Substitutions in a nanobody modelled against a cupin type-2 domain protein

Target, a cupin type-2 domain-containing protein from Pseudomonadota: MARHDFDPATAPPDGRPPAKERLFEGAAPWRGFVNGESLGGPVTILTYGNETPGEGPPLHVHPYDETFVVIEGRARFFVGRAVIDAGAGEVVMGPKGVPHRFENLGPGRLQTVDIHHSPRWIQTDL

Starting nanobody: QVQLQESGGGLVQPGGSLRLSCAASGSIFNLTVTGWYRQTPGNQRELVATISIDGTLYYADSLKGRFTISRENAENTVYLQMNSLKPEDTAIYYCKYILWKRLLGTPDYWGQGTQVTVSS

The two are predicted to dock like this:
């Protein structure tokens, strides 16, 4: 077996041109998003941040999984009935159809990158 | 728009207590967090305490044990109970309401401030 997880000859290029979009700019905290369809891909990427302990998005739900990567600070995630605290470098998953929110635990800035398993941002606020 | 009215400040002797209140009028249905800040001359406003919509409390480390934040939902009012007051607690105290916005431009609502003076 070759040193690779797959043989490139069995996975021909799909022909999509490379793409680039801007997720954020300026000084932190950052808030922005790029729908996957504008990149030709299946995943939408958000970034969210704030500087106030207790601040965060309201309870909401998606028809797909969402993966949260904490980049800076600490957050408390409410996923269904579970409460999960996570700091920088930790990852939390919110399953499809399960209501969730999170808030900045403090002190200082919270910054996350949020990966929606969908080419479009689809959300119902509760 | 949200309008905030603070009250409860004044002059107090060291070791005394004061209860600040901040009543909100207008729509706060997107509220995410409320809190109290204070400011002394020549310094930036500093966070004192917050209470989130889920009830999570945060206090600045230097104030641990002396101040208590609480919220009365029926009156849209947040309180700061300040006990064992010291001259270094002298400041203008501001309440703050933060409402949710999905992307940029969070509307922060500040009260006009209430003076707390602890005599030496």
């Amino acid at each position: 077996m070759a040193r690779h997880d797959f043989d490139p000859a069995t996975a021909p290029p799909d022909g999509r041109p490379p793409a680039k979009e801007r997720l954020f700019e300026g000084a932190a905290p950052w808030r922005g998003f790029v729908n996957g369809e504008s990149l030709g891909g299946p995943v939408t990427i958000l970034t969210y941040g704030n500087e106030t302990p207790g601040e965060g998005p309201p309870l909401h739900v998606h028809p797909y999984d969402e993966t949260f990567v904490v980049i800076e600070g600490r957050a408390r995630f409410f996923v269904g009935r579970a409460v999960i605290d996570a700091g920088a470098g930790e990852v939390v998953m919110g399953p499809k159809g399960v209501p969730h929110r999170f808030e900045n635990l403090g002190p200082g800035r919270l910054q996350t990158v949020d990966i929606h398993h969908s080419p479009r941002w689809i959300q119902t606020d509760l | 728009q949200v309008q905030l009215q603070e009250s409860g400040g004044g002059l107090v002797q060291p070791g005394g207590s004061l209860r600040l209140s901040c009543a909100a009028s207008g729509s706060i249905f997107n509220l995410t967090v409320t809190g109290w800040y204070r400011q002394t001359p020549g310094n930036q406003r500093e966070l004192v305490a917050t209470i989130s919509i889920d009830g999570t409390l945060y206090y600045a480390d230097s104030l641990k044990g002396r101040f208590t934040i609480s919220r009365e939902n029926a009156e849209n009012t947040v309180y700061l109970q300040m006990n064992s007051l010291k001259p270094e607690d002298t400041a203008i105290y501001y309440c703050k309401y933060i409402l949710w916005k999905r992307l940029l431009g969070t509307p922060d609502y500040w009260g006009q401030g209430t003076q707390v003076t602890v005599s030496s």

The site centres on target loop T52–P58 and neighbouring strands, including Y48, F78, R101 and E103, with R31 and W121 alongside. All three nanobody CDRs contact it. Numbering is sequential along each chain, and substitutions always belong to the binder. Every structure and binding outcome here is computed, not measured. Each variant is compared with the baseline, the best design up to that point.

The first variant is V33Y's form of change at four positions, written V33->Y/S52->R/Y58->F/T106->R. Binder V33 packs on target G54 and E55, S52 and T106 hydrogen-bond to target E103 and R31 respectively, and Y58 lies against target P53, G106 and P107. On this prediction, the set would make binding far weaker. No reliable pose emerges. Larger side chains at 33 and 52 may crowd the target loop, although neither is tested alone here.

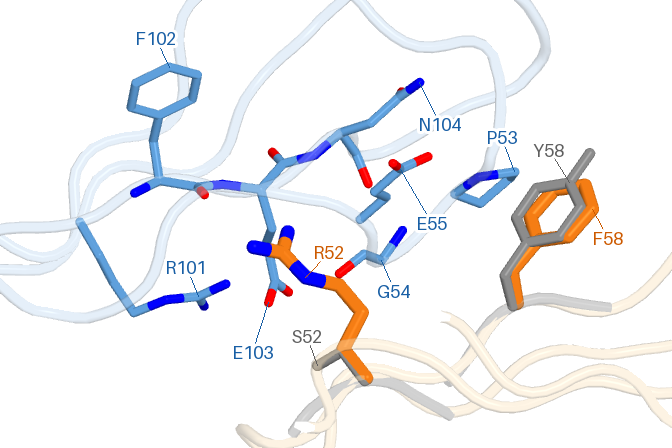
S52->R and Y58->F near target P53, G54 and E103, with old side chains gray, new ones orange and target residues blue. Dashes in these pictures mark polar contacts in a single prediction; some don't hold up in repeat predictions, and the text doesn't count them.

S52->I/W100->F/L104->H alters the serine bonded to target E103, the tryptophan covering target Y48 and G56–P58, and a leucine grazing target R31. According to the prediction, this binder is much worse at holding the target. Its placement is uncertain. Isoleucine lacks serine's hydroxyl and phenylalanine offers less ring surface, so either could contribute.

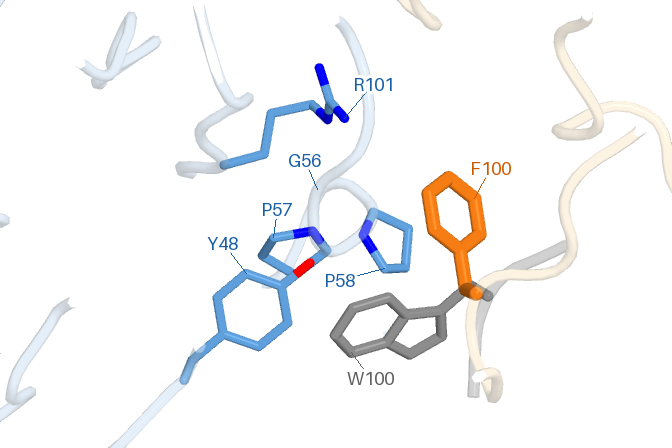
W100->F beside target Y48, G56, P57 and P58.

T56->S removes a methyl group from a CDR2 residue hydrogen-bonded to target E103. With it in place, predicted binding is about the same. Serine keeps the bond, suggesting that the methyl is dispensable, while binder T32 stops packing on target E55. The baseline stays.

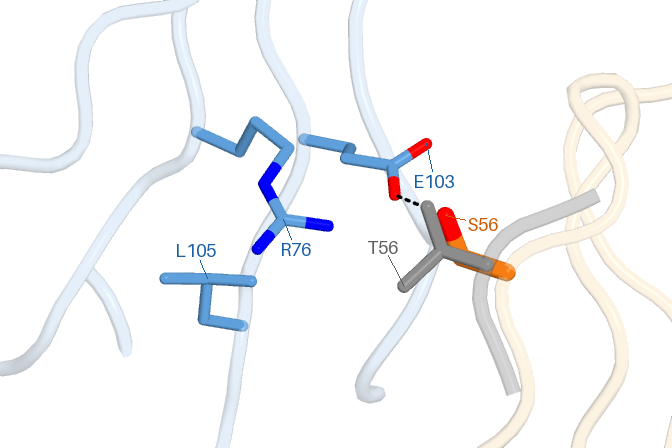
T56->S near target R76, E103 and L105.

N30->R/T34->S/D54->S/T56->S includes that substitution again. Binder N30 and T34 have no steady contacts, while D54 packs on target F78 and forms a salt bridge with target R101, close to the like-charged target E103. Against the baseline, the predicted advantage goes to the variant, which is carried forward. Binder S54 keeps the F78 contact and hydrogen-bonds to target R101, S56 bonds to target R76 and E103, and R30 just reaches target D125. Binder T106 loses its bond to target R31. Relief of charge repulsion is a plausible benefit, but its share is not isolated.

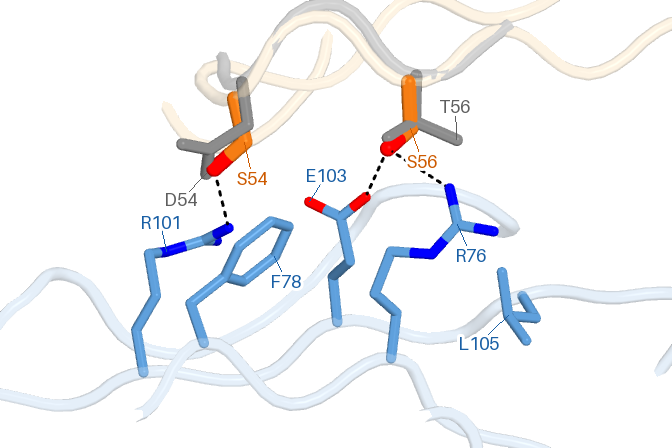
D54->S and T56->S among target R76, F78, R101 and E103.

V33->A/S54->D/I98->G restores the aspartate facing target R101 and shortens two residues that pack on target E55 and, respectively, G54 and T52. Binding is predicted to be far weaker, and the model cannot settle on a complex. The smaller side chains probably leave the target loop poorly supported, and the returning charge may add to the cost.

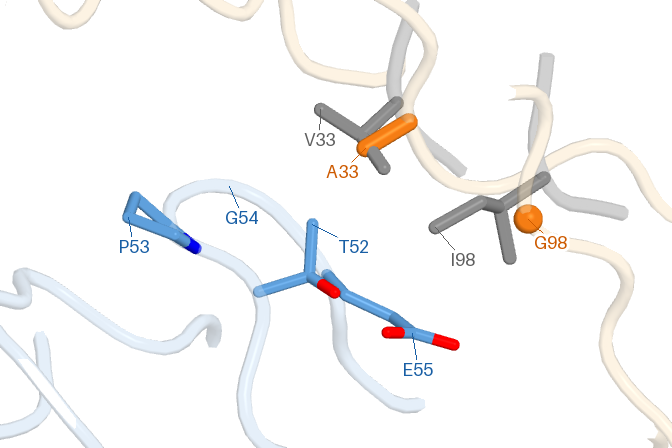
V33->A and I98->G along target T52, P53, G54 and E55.

G105->L adds a side chain at a CDR3 position without steady target contact. The prediction makes the binder no better or worse at holding the target, so the baseline is retained. The leucine only brushes target R31. Binder L104 gains contacts with target R31 and G32, and S54 trades target F78 and R101 for E103, shifts that may offset one another.

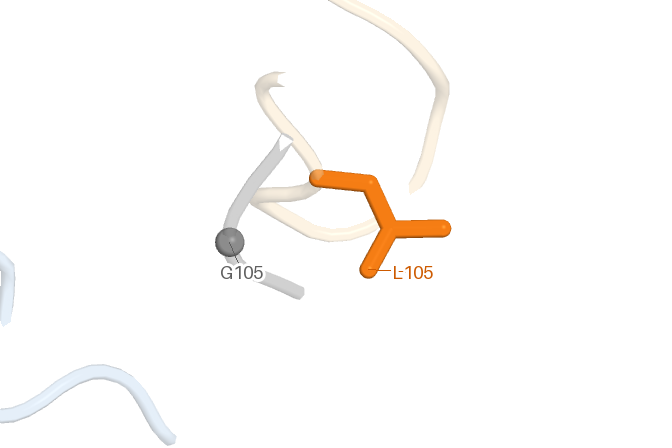
G105->L, with no target residue near enough to be drawn.

V33->E/R102->F/L103->F changes the valine against target G54 and E55, an arginine packed on target W121, and a leucine lightly touching target R31 and F33. Modelled binding is much poorer. Binder E33 hydrogen-bonds to the target loop backbone but brings a negative charge beside target E55. Binder F103 packs on target F33 and W121, while F102 makes no steady contact and T32 loses its hold on the loop. Charge repulsion may outweigh the new bonds.

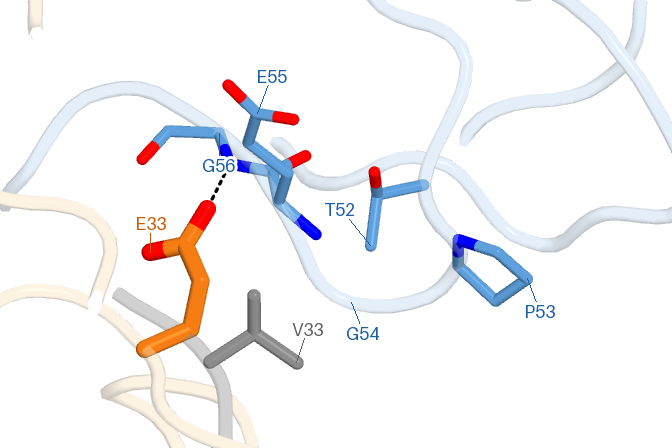
V33->E beside target G54, E55 and G56.

S52->K changes only the serine that rests on target G54 and bonds to target E103. The computed comparison strongly favors the baseline, and the variant has no dependable pose. Although lysine could in principle pair with glutamate, the space here probably suits only a short side chain.

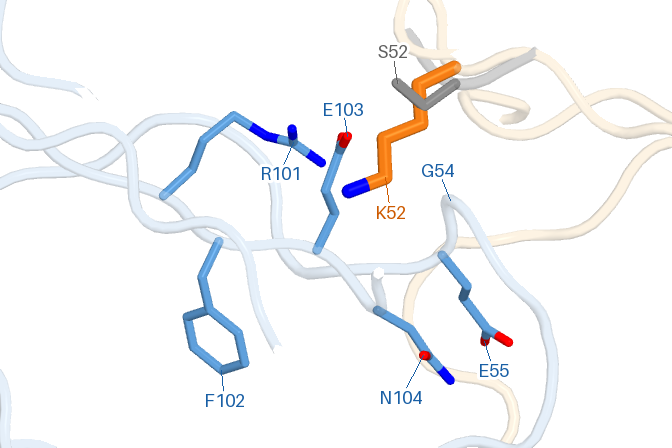
S52->K near target G54, E55 and E103.

S52->L/S54->G/Y58->D/R102->K replaces the serines bonded to target E103 and R101, the tyrosine against target P53 and P107, and the arginine on target W121. On this prediction, binding would be far weaker, with no clear docking arrangement. Three hydroxyls and an aromatic ring leave CDR2 together, and leucine may also be too large for position 52.

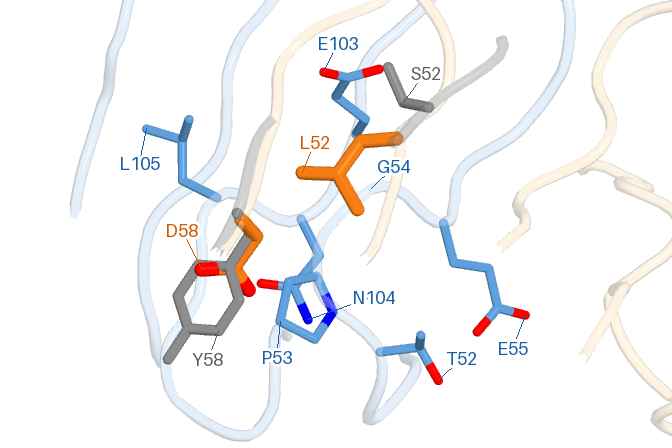
Y58->D and S52->L near target P53, G54, E103 and L105.

T50->K/Y58->I/L103->K alters a threonine hydrogen-bonded to the target P53 backbone, the tyrosine packed on that proline, and the leucine near target F33. This binder is predicted to hold the target much less well. No convincing complex forms, perhaps because two contacts with the same target proline are disturbed at once.

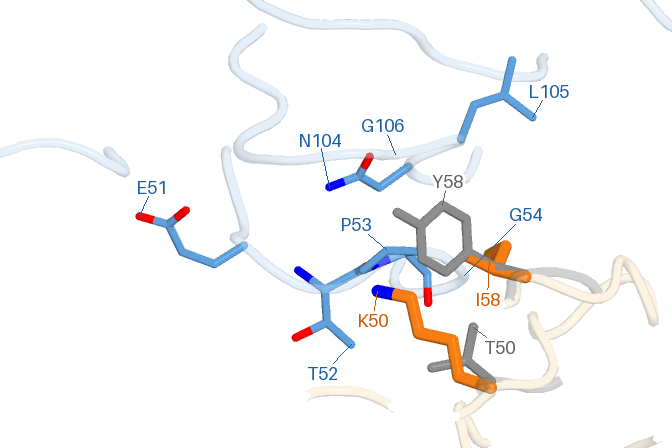
Y58->I and T50->K around target T52, P53 and G54.

S56->L/I98->N/W100->L changes the serine bonded to target R76 and E103 and the two CDR3 residues packed along target T52–P58. With these in place, expected binding is far worse and the pose is unresolved. Leucine cannot make serine's side-chain bonds, and both CDR3 replacements offer less nonpolar surface, which probably compounds the loss.

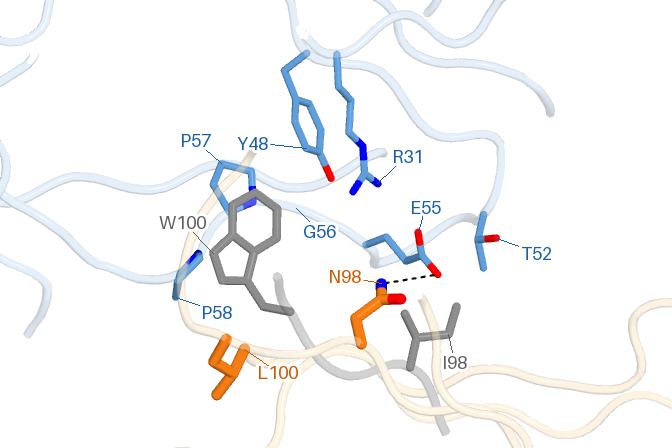
W100->L and I98->N near target Y48, T52, E55 and P57.

V33->Y/T50->L/K101->D replaces the valine on target G54 and E55, the threonine bonded to target P53, and a lysine at the edge of target R31. The baseline has a large predicted advantage, and the variant cannot be placed with confidence. Added bulk at 33 and 50 may obstruct the target loop, and the hydroxyl at 50 is gone.

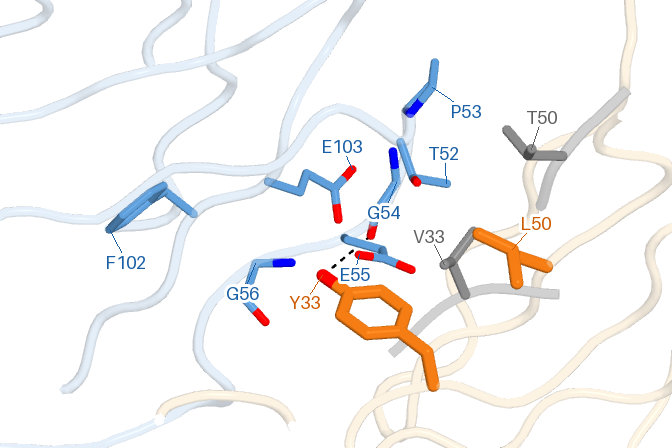
V33->Y and T50->L beside target P53, G54 and E55.

In F29->S/T32->V/R102->G, binder F29 has no steady contact, T32 packs on target E55 and bonds to the target G56 backbone, and R102 rests on target W121. On this prediction, the set would make binding stronger, and it becomes the baseline. Binder V32 packs on target P58, K96 bonds to target T52, and L103 gains packing and a backbone bond with target R31. Binder S54 loses target F78 and R101. Valine suits a nonpolar proline ring and glycine may let CDR3 settle differently, but no single substitution can be credited.

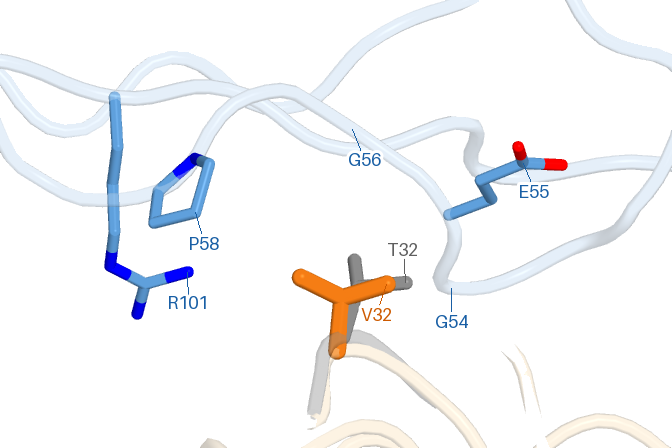
T32->V near target E55, G56 and P58.

S56->Y/Y58->H/I98->P alters the serine bonded to target E103, the tyrosine on target P53, and the isoleucine on target T52 and E55. According to the prediction, the binder's hold is far poorer. There is no trustworthy pose to inspect, but tyrosine may crowd position 56 and proline may distort the base of CDR3.

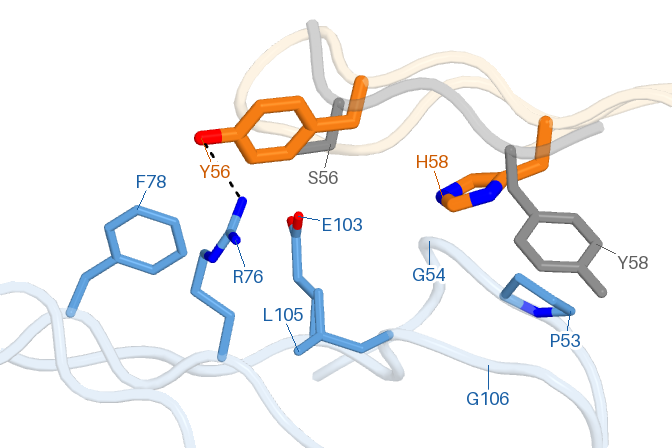
Y58->H and S56->Y near target P53, R76 and E103.

S52->T/S56->R/K96->Q/I98->R changes the serines contacting target G54 and E103 and the two CDR3 residues contacting target T52. The variant is expected to bind much more weakly, and its orientation is undetermined. Two long, charged arginines may fit poorly where serine and isoleucine sit. The effect of the modest change at 52 cannot be separated from theirs.

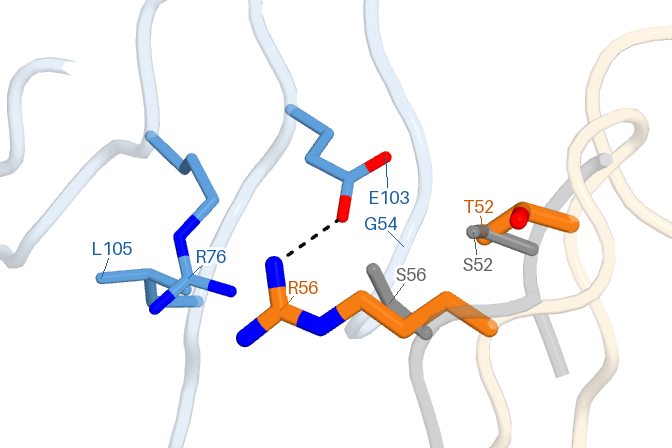
S56->R and S52->T near target G54, R76 and E103.

Y58->S/L103->F/L104->M/T106->P replaces the tyrosine on target P53, G106 and P107, a leucine now nestled among target R31–F33, L46, Y48 and W121, and two residues touching target R31. The predicted comparison falls heavily to the baseline. Binder S58 reaches only target P53, F103 misses target F33, M104 still packs on target R31, and P106 has no steady contact. Binder R30 also loses a salt bridge with target D125, and D108 approaches the like-charged target E55. Reduced packing at 58 is one likely contributor.

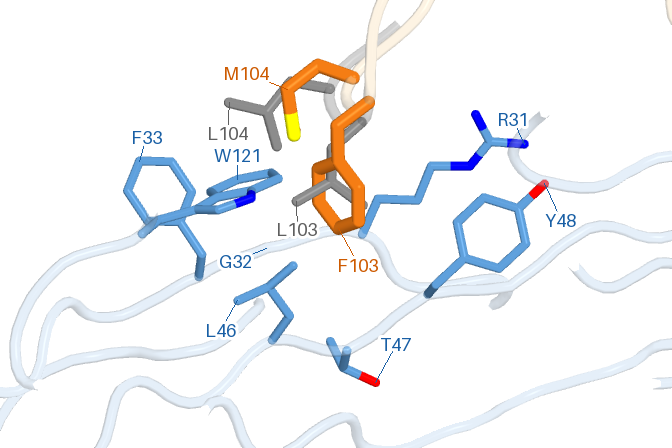
L103->F and L104->M near target R31, F33, Y48 and W121.

P107->V replaces a CDR3 proline with no steady target contact. On this prediction, it would make binding stronger, and it is kept. The valine has no steady contact either. Binder S54 regains target F78 and R101, the backbone bond to target R31 passes from L103 to L104, and K96 loses its bond to target T52. The effect appears indirect, possibly through release of proline's backbone constraint.

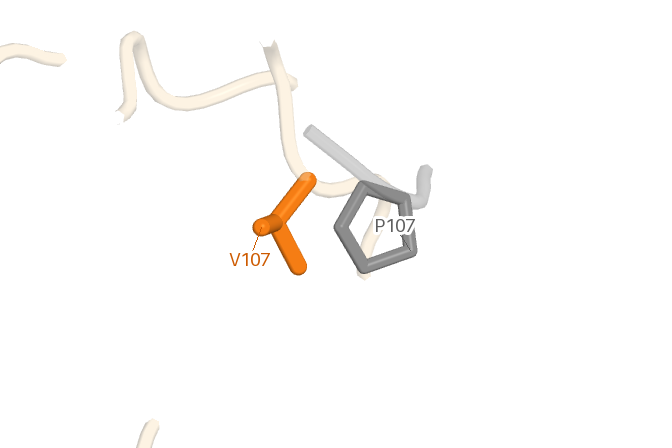
P107->V, with no target residue close enough to be shown.

This last variant is the best overall. It carries F29->S/N30->R/T32->V/T34->S/D54->S/T56->S/R102->G/P107->V, has a confidently modelled interface, and is predicted to bind far better than the starting nanobody.

Final nanobody: QVQLQESGGGLVQPGGSLRLSCAASGSISRLVVSGWYRQTPGNQRELVATISISGSLYYADSLKGRFTISRENAENTVYLQMNSLKPEDTAIYYCKYILWKGLLGTVDYWGQGTQVTVSS

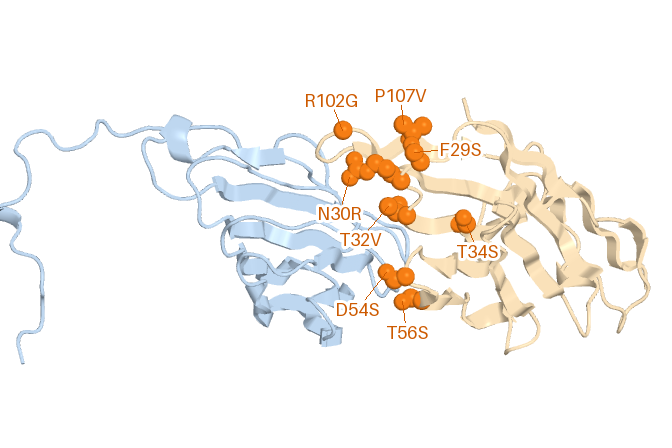
The final complex, with the target pale blue, the binder pale orange and side chains that differ from the start as orange spheres.

The predictions favor a binder that packs closely around target loop T52–P58, using compact nonpolar residues at 32, 33 and 98, L47 and Y58 against target P53, and the broad ring of W100 over target Y48 and G56–P58. They favor small hydroxyl residues in CDR2, with T50 bonding to the loop backbone and S52, S54 and S56 addressing target E103, R101 and R76. At the margins, binder L103 and L104 cover target R31–F33 and W121, and R30 pairs with target D125. CDR3 appears to benefit from valine over proline at 107. The predictions disfavor long side chains at 50, 52 and 56, acidic residues beside target E55 or E103, and smaller replacements at 58, 98 and 100. Of these cautions, only lysine at 52 is tested alone, and the rest are inferred from combined substitutions.